User: A binder for this site on a DUF4406 domain-containing protein from Prevotellaceae has to cover exposed hydrophobic side chains while accommodating the charges and backbone polar groups around them.

The target is: MSKKKIYISSPITGYNLNERHKFFARIEKELTILGYKAVNPMSKPLSDSAPYTEHMKEDLRLLLGCDGIVVPNRWRCSKGCETERRVADACGIPVVGVIGEAHDLQILNAI

The starting minibinder is: SSALEELEKAHRKVAKKAKTSEEQSFSKALESLIEFYKQLEKNPSKEDREILIRIIKQIIKLAENSYKKSKSPVIKEQIKLFKQLLKLAQ

Modelled complex:
């Protein structure tokens, strides 16, 4: 029996990369505690310095393999997060959680 | 602990009754939360304990909302088990 795969969507561009790695790792831990398989886009083998469009392509490939998505409260304020949310909506990938203003994971649905 | 062993036994019984997708999801969540609690007993961490408590409280709210809609006796039992785990974690 395989675990449900949950994609973590949160802004990366324009943020401190070390802080972003720690933040994504924390959300990944919380999803793992819940019994999910977290899909952390910052864990992919692509270099942090690779072009934005290469990151976006690989991130969308990862998202398309997921059963759910966690999105930030202000997803509309990030082009990457907005793209991921709109792809998830178009592909029937449910939003199972929201990252609140306090950077806390808020669970909306158990899947 | 004796309370943890009783919780695990009750969880296994309720998990066998879980038939709907939602009931099965709550059983999987409870199993994972129990396993994390057991790891926390071996390697205590205040930060991880606070994370676990927060997650359990959120799951209880979700399960209570689901019970209001479905009236599932399985979900009612699952709520009791989540609350028992919360007491252990606190």
């Amino acid at each position: 029996m395989s675990k449900k795969k949950i994609y973590i969507s949160s802004p990366i561009t324009g943020y401190n990369l070390n802080e972003r790695h720690k933040f994504f790792a924390r959300i990944e831990k919380e999803l793992t505690i819940l019994g999910y398989k977290a899909v952390n886009p910052m864990s992919k083998p692509l270099s942090d310095s690779a072009p934005y469009t290469e990151h976006m392509k690989e991130d969308l490939r990862l998202l398309l393999g997921c059963d759910g998505i966690v999105v930030p409260n202000r997803w509309r304020c990030s082009k990457g997060c907005e793209t991921e949310r709109r792809v998830a909506d178009a592909c029937g990938i449910p939003v199972v959680g929201v990252i609140g203003e306090a950077h806390d994971l808020q669970i909306l649905n158990a899947i | 602990s004796s309370a943890l062993e009783e919780l695990e036994k009750a969880h296994r019984k309720v998990a066998k009754k879980a038939k709907t997708s939602e009931e099965q999801s709550f059983s999987k969540a409870l199993e994972s939360l129990i396993e994390f609690y057991k790891q926390l007993e071996k390697n205590p961490s205040k930060e991880d304990r606070e994370i676990l408590i927060r997650i359990i409280k959120q799951i209880i709210k979700l399960a209570e909302n689901s019970y209001k809609k479905s009236k599932s006796p399985v979900i009612k039992e699952q709520i009791k088990l989540f609350k028992q785990l919360l007491k252990l974690a606190q």

How do they meet?

Model: All structures and outcomes here are computed, and none is measured. A target helix presents Ile33 and Leu34 beside the charged Arg26, Lys29 and Glu30. Binder helices 2 and 3 cover this patch and also reach the target's terminal strand and tail, from Leu105 to Ile111. Each mutant is made from the best binder so far, called the template, and compared with it.

User: Is D48Q likely to harm binding?

Model: Yes, it is predicted to be harmful. Asp48, on binder helix 3, forms a salt bridge with target Lys29, whereas the neutral glutamine only grazes that lysine. Binder Leu62 gains contact with target Asn109, but the lost charge pair probably matters more. Asp48 stays.

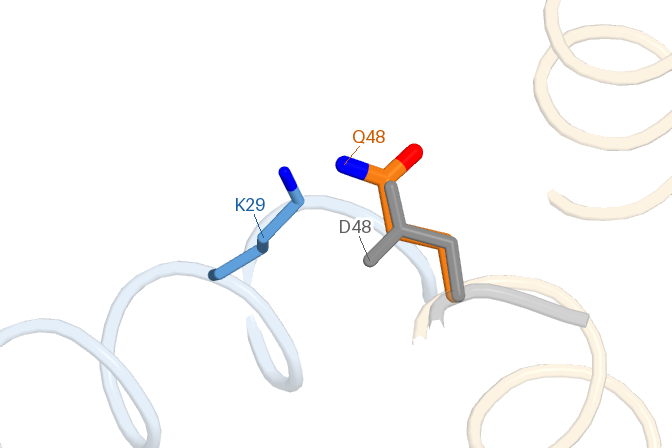
D48Q beside target Lys29, with the old side chain in gray, the new one in orange and the target in blue. Only one of the repeated predictions is pictured each time, with dashes for its possible hydrogen bonds; only those that persist from model to model count as bonds in the text.

User: How should K28N rank against the template?

Model: Above it in predicted binding, so this mutant becomes the template. Neither lysine nor asparagine at this helix 2 position holds a lasting contact with the target in this comparison, which leaves the gain unexplained.

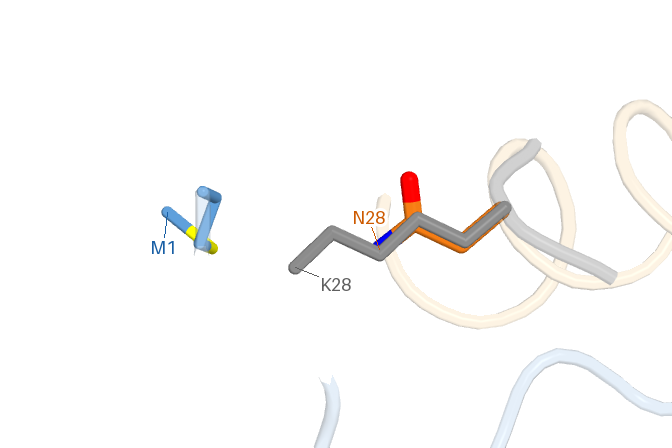
K28N with target Met1.

User: Does S32Y/L62S bind more tightly than the template?

Model: No, binding is predicted to be far weaker, and both mutations are dropped. Binder Ser32 hydrogen-bonds to the backbone of target Ile33 and Gly35, while binder Leu62 rests against target Ile107, Leu108 and Asn109. The mutant cannot be placed reliably on the target. Tyrosine may crowd the backbone, or serine may uncover a hydrophobic surface, but their effects cannot be separated.

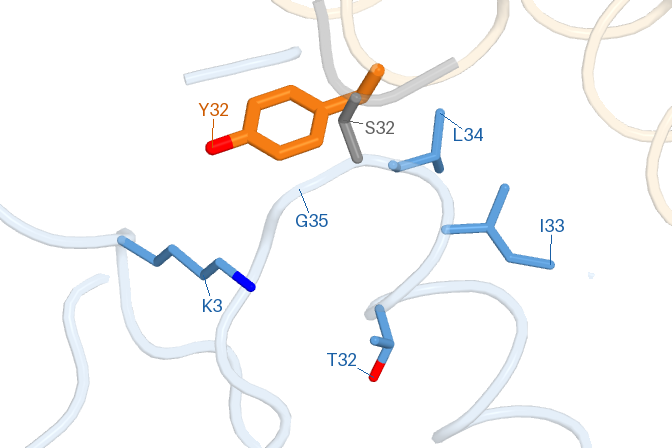
S32Y among target Lys3, Thr32, Ile33, Leu34 and Gly35.

User: Is F36W likely to hurt?

Model: Yes, the predicted loss is large. Phe36, on binder helix 2, lies against target Ile33, and with tryptophan no dependable bound arrangement emerges. The larger double ring may not fit the space that phenylalanine fills.

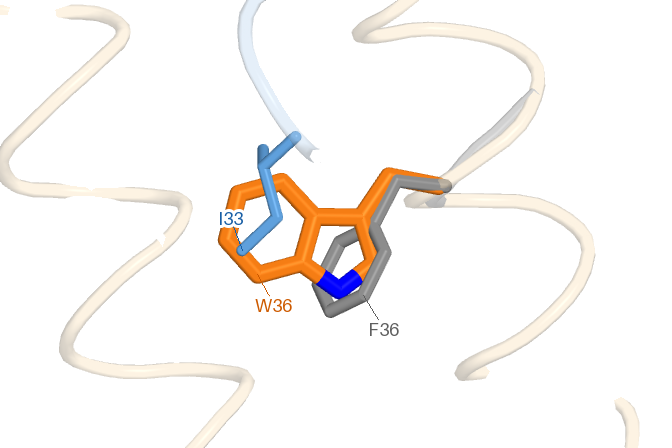
F36W laid onto the template's pose, beside target Ile33.

User: Where does I51H rank?

Model: About level with the template in the predictions, so Ile51 stays. On binder helix 3, isoleucine contacts target Glu30. Histidine keeps that contact, adds a hydrogen bond to it and reaches target Arg26. Other contacts shift too, with binder Ile55 gaining target Ile107 but losing Ile33. A polar ring seems acceptable at this charged edge, without offering a net benefit.

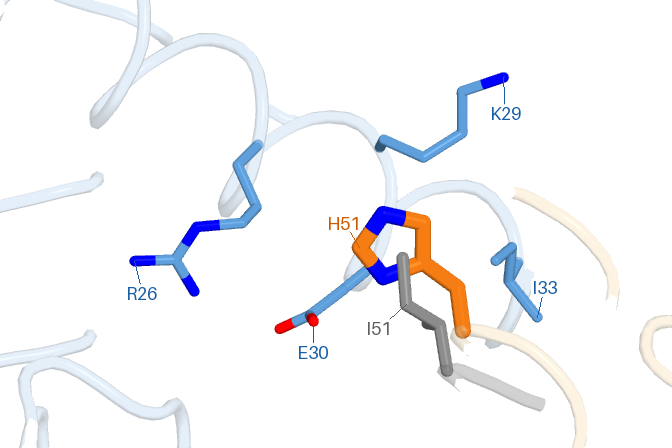
I51H with target Arg26, Lys29, Glu30 and Ile33.

User: Does L52A tighten binding?

Model: No, modelled binding is weaker. Leu52, on binder helix 3, only brushes target Ile33, and alanine has no persistent target contact. Since so little direct contact is lost, leucine may serve mainly to support the binder's own helical packing.

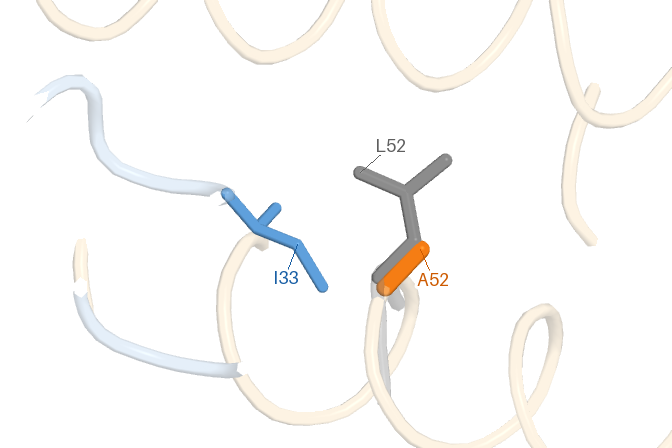
L52A near target Ile33.

User: Is R54L likely to be harmful?

Model: Yes, weaker binding is expected. Although binder Arg54 sits near the like charge of target Arg26, it forms a salt bridge with target Glu30 and a hydrogen bond to the backbone of target Leu105. Leucine makes no stable target contact. Those polar links appear to be worth more than relief from repulsion, even with binder Ile51 now reaching Arg26.

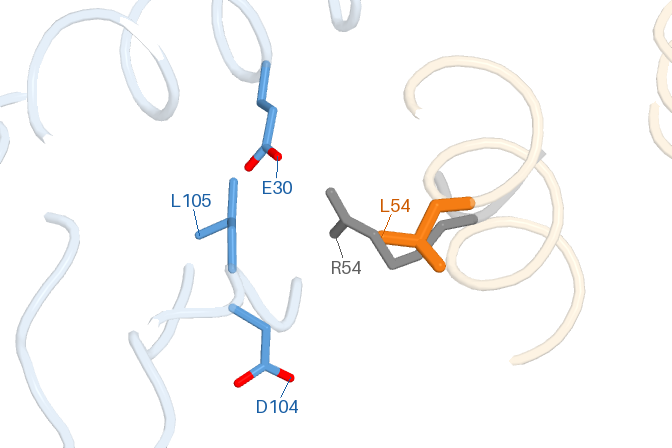
R54L with target Glu30, Asp104 and Leu105.

User: How does R54F/L62Q compare with the template?

Model: It is predicted to rank far below, with no trustworthy placement on the target. Phenylalanine cannot reproduce the salt bridge or hydrogen bond of binder Arg54, and glutamine puts a polar amide where binder Leu62 meets target Ile107 and Leu108. Either mutation could contribute, and neither is kept.

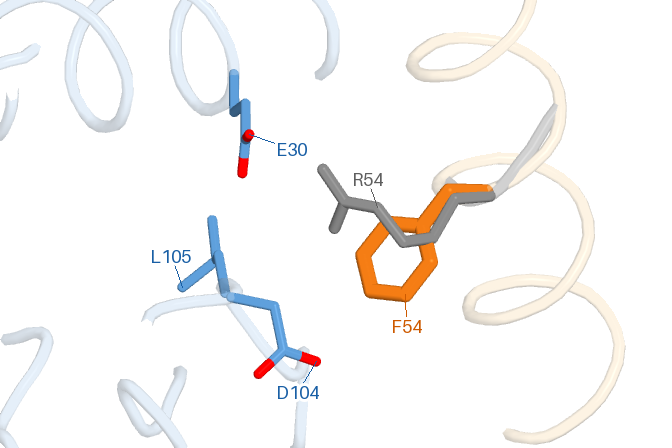
R54F laid onto the template's pose, with target Glu30, Asp104 and Leu105.

User: Does F36M bind more tightly?

Model: No, its computed binding is much weaker. Methionine still touches target Ile33, as binder Ile51 now does, but binder Ser32 loses its hydrogen bonds to the backbone of target Ile33 and Gly35. A flexible chain may seat helix 2 differently from a flat, rigid ring.

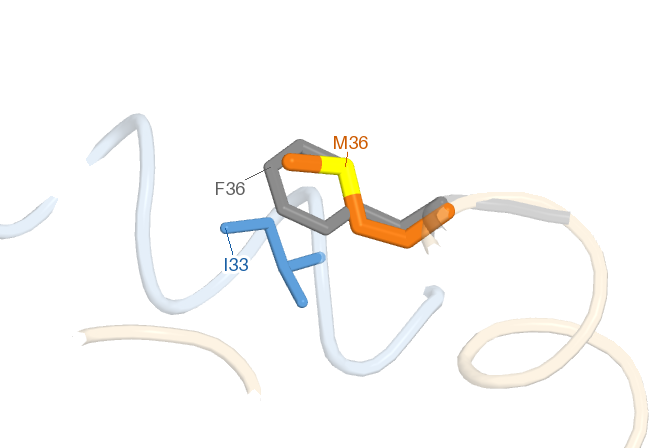
F36M beside target Ile33.

User: Is F36A likely to impair binding?

Model: Yes, a loss is predicted, though a smaller one than with methionine or tryptophan. Alanine also keeps contact with target Ile33, and the same hydrogen bonds from binder Ser32 disappear. Size alone does not order these results, which suggests that phenylalanine's particular shape matters. Phe36 stays.

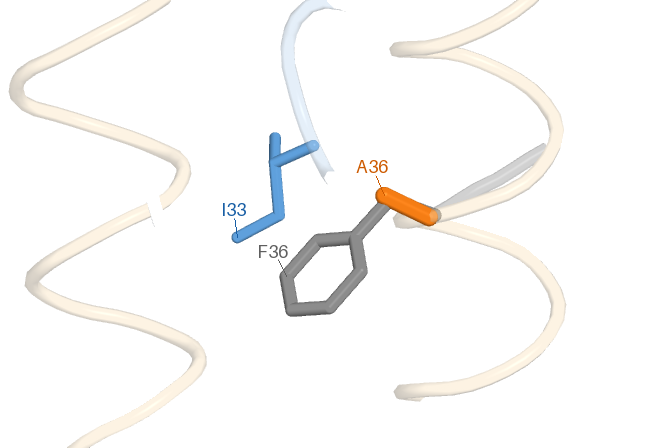
F36A beside target Ile33.

User: How should L62K be ranked?

Model: Far below the template in predicted binding. Binder Leu62 covers target Ile107, Leu108 and Asn109, whereas the lysine mutant has no convincing bound position. Burying a charge against this largely hydrophobic stretch is probably costly, and here a mutation at position 62 is enough by itself to cause a large loss.

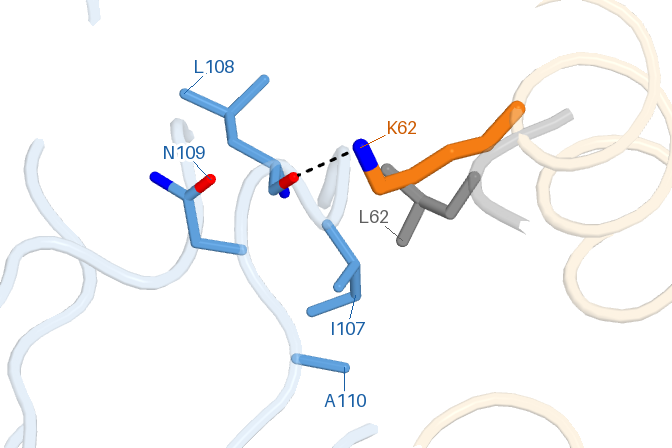
L62K with target Ile107, Leu108, Asn109 and Ala110.

User: Does L33Q bind more tightly than the template?

Model: Yes, it is predicted to, and it joins K28N in the template. Like leucine, glutamine on binder helix 2 lies against target Ile33, but its neighbours adjust. Binder Ala29 gains contact with target Leu34, and binder Phe36 with target Lys29. Binder Ser32 trades its backbone hydrogen bonds for packing against target Ile33, while binder Leu62 loses target Leu108. The gain may come from this reseating, and those Ser32 bonds are evidently dispensable here.

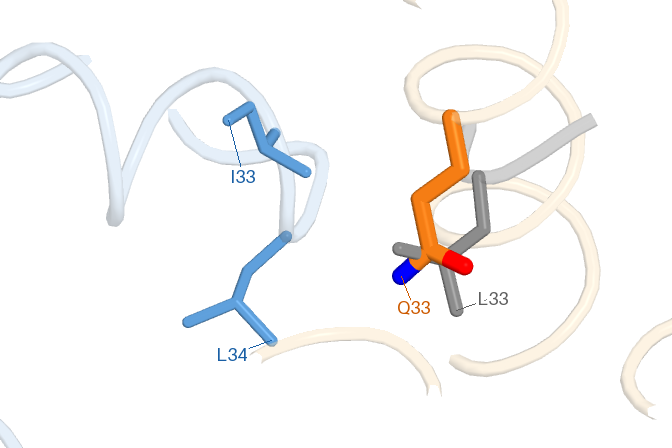
L33Q with target Ile33 and Leu34.

User: Is I55G likely to be harmful?

Model: No, it is predicted to be roughly neutral, and the template is unchanged. Ile55, on binder helix 3, presses against target Glu30, Ile33 and Leu34, while glycine scarcely reaches the latter two. Binder Ser25 and Phe26 also lose their packing against the target's tail. New hydrogen bonds may compensate: binder Ser32 bonds to target Lys3 and the Thr32 backbone, and binder Gln33 to the backbone of target Ile33.

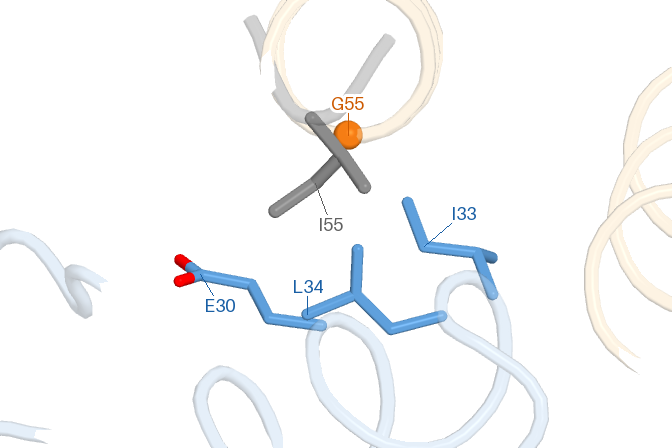
I55G with target Glu30, Ile33 and Leu34.

User: Where does L52R stand against the template?

Model: Far below it in the predictions. Binder Leu52 makes only glancing contact with target Ile33, yet arginine leaves the complex without a reliable structure. Together with the alanine result, this suggests that the position needs hydrophobic bulk to support the binder's fold.

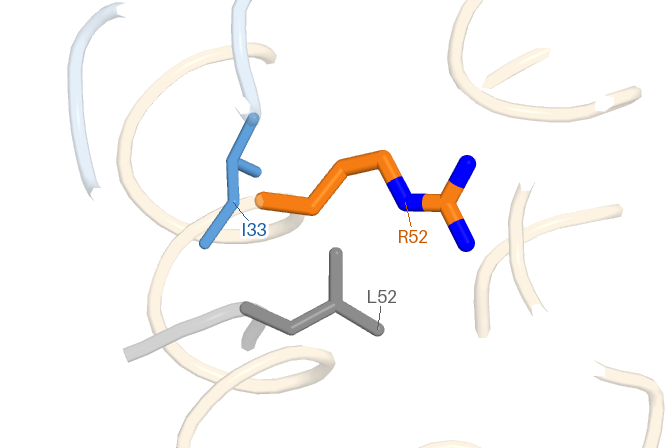
L52R near target Ile33.

User: Does I51F give tighter binding?

Model: No, much weaker binding is predicted. Binder Ile51 contacts target Arg26 and Glu30 in this template, while phenylalanine meets Lys29, Glu30 and Ile33. Binder Gln58 gains target Gln106, and binder Ser25 loses target Ile111. These shifts do not readily explain so large a drop. Possibly the charged edge tolerates histidine's polar ring but not a larger, nonpolar one.

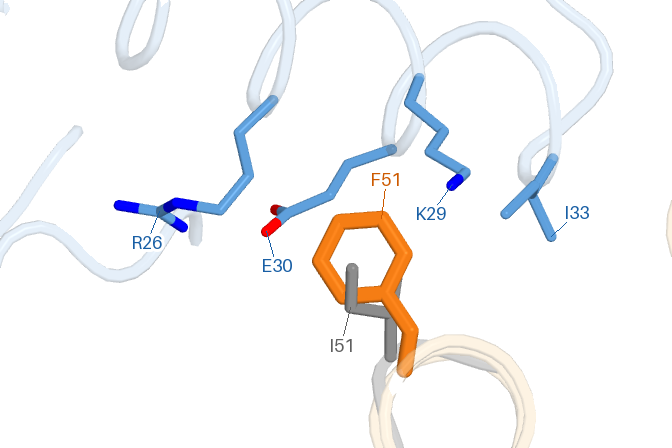
I51F among target Arg26, Lys29, Glu30 and Ile33.

User: Is L62I likely to weaken binding?

Model: No, it is expected to be about neutral, so Leu62 stays. Isoleucine preserves leucine's contact with target Ile107 and adds Asn109, while binder Ser25 loses its packing against target Ala110 and Ile111. A similarly sized hydrophobic side chain apparently does the same job, as lysine does not.

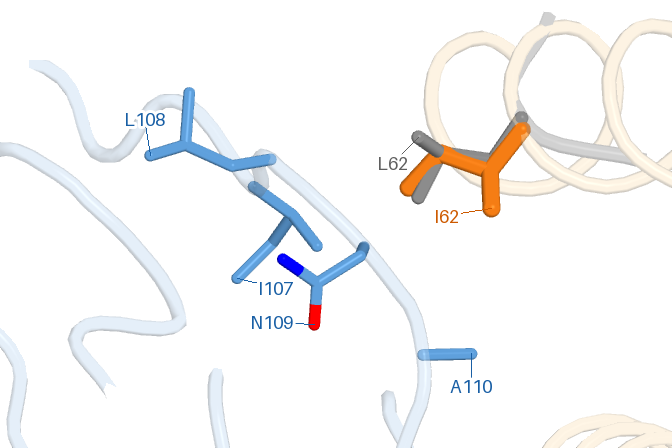
L62I with target Ile107, Leu108, Asn109 and Ala110.

User: How should I55L/I59R rank?

Model: Above the template in predicted binding, and both helix 3 mutations are kept. Binder Leu55 retains isoleucine's contacts with target Glu30, Ile33 and Leu34. Binder Arg59 keeps the contact that Ile59 makes with target Leu34, reaches Ile107, and hydrogen-bonds to target Tyr36 and the Leu34 backbone. On helix 2, binder Glu22 and Ser27 gain target Ala110 and Met1 respectively, binder Ser25 swaps its tail packing for a hydrogen bond to the Ala110 backbone, and binder Ala29 loses target Leu34. Arginine's hydrocarbon stem and polar tip plausibly suit this boundary, but neither mutation is examined alone, so the credit belongs to the pair.

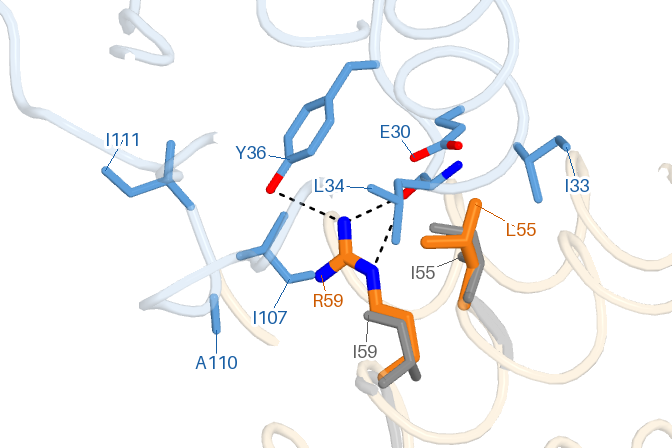
I55L/I59R with target residues including Glu30, Ile33, Leu34, Tyr36 and Ile107.

User: Which design is best overall?

Model: The K28N/L33Q/I55L/I59R mutant, which is predicted to bind far better than the start and has a confidently modelled interface.

Its sequence is: SSALEELEKAHRKVAKKAKTSEEQSFSNALESQIEFYKQLEKNPSKEDREILIRLIKQRIKLAENSYKKSKSPVIKEQIKLFKQLLKLAQ

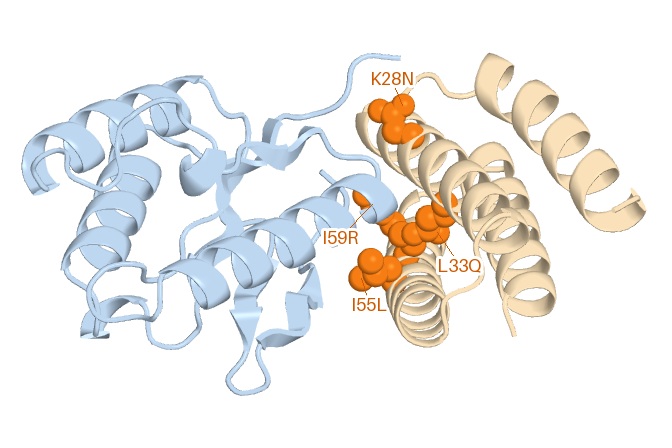
The whole final complex, with the target in pale blue, the binder in pale orange and the side chains that differ from the start as orange spheres.

User: What does this target want from a binder?

Model: The predictions favor well-fitted hydrophobic cover for target Ile33, Leu34 and Ile107. On the binder, that means phenylalanine at 36 and leucine or isoleucine at 62, probably supported by Leu52. Leu55 also covers the patch, although that position tolerates even glycine.

Around this centre they favor polar partners: binder Asp48 for target Lys29, binder Arg54 for target Glu30, and binder Arg59, together with Leu55, for the edge at target Leu34 and Tyr36. Binder Asn28 and Gln33 are preferred too, and in the final model they hydrogen-bond to the backbone of target Ser2 and Ile33 respectively. Binder Gln58 and Ser25 bond to the backbone of the target's strand and tail, though no mutant probes their importance.

The predictions argue against removing either salt bridge, replacing binder Phe36, shrinking Leu52, putting phenylalanine at 51, or placing a positive charge at 52 or 62.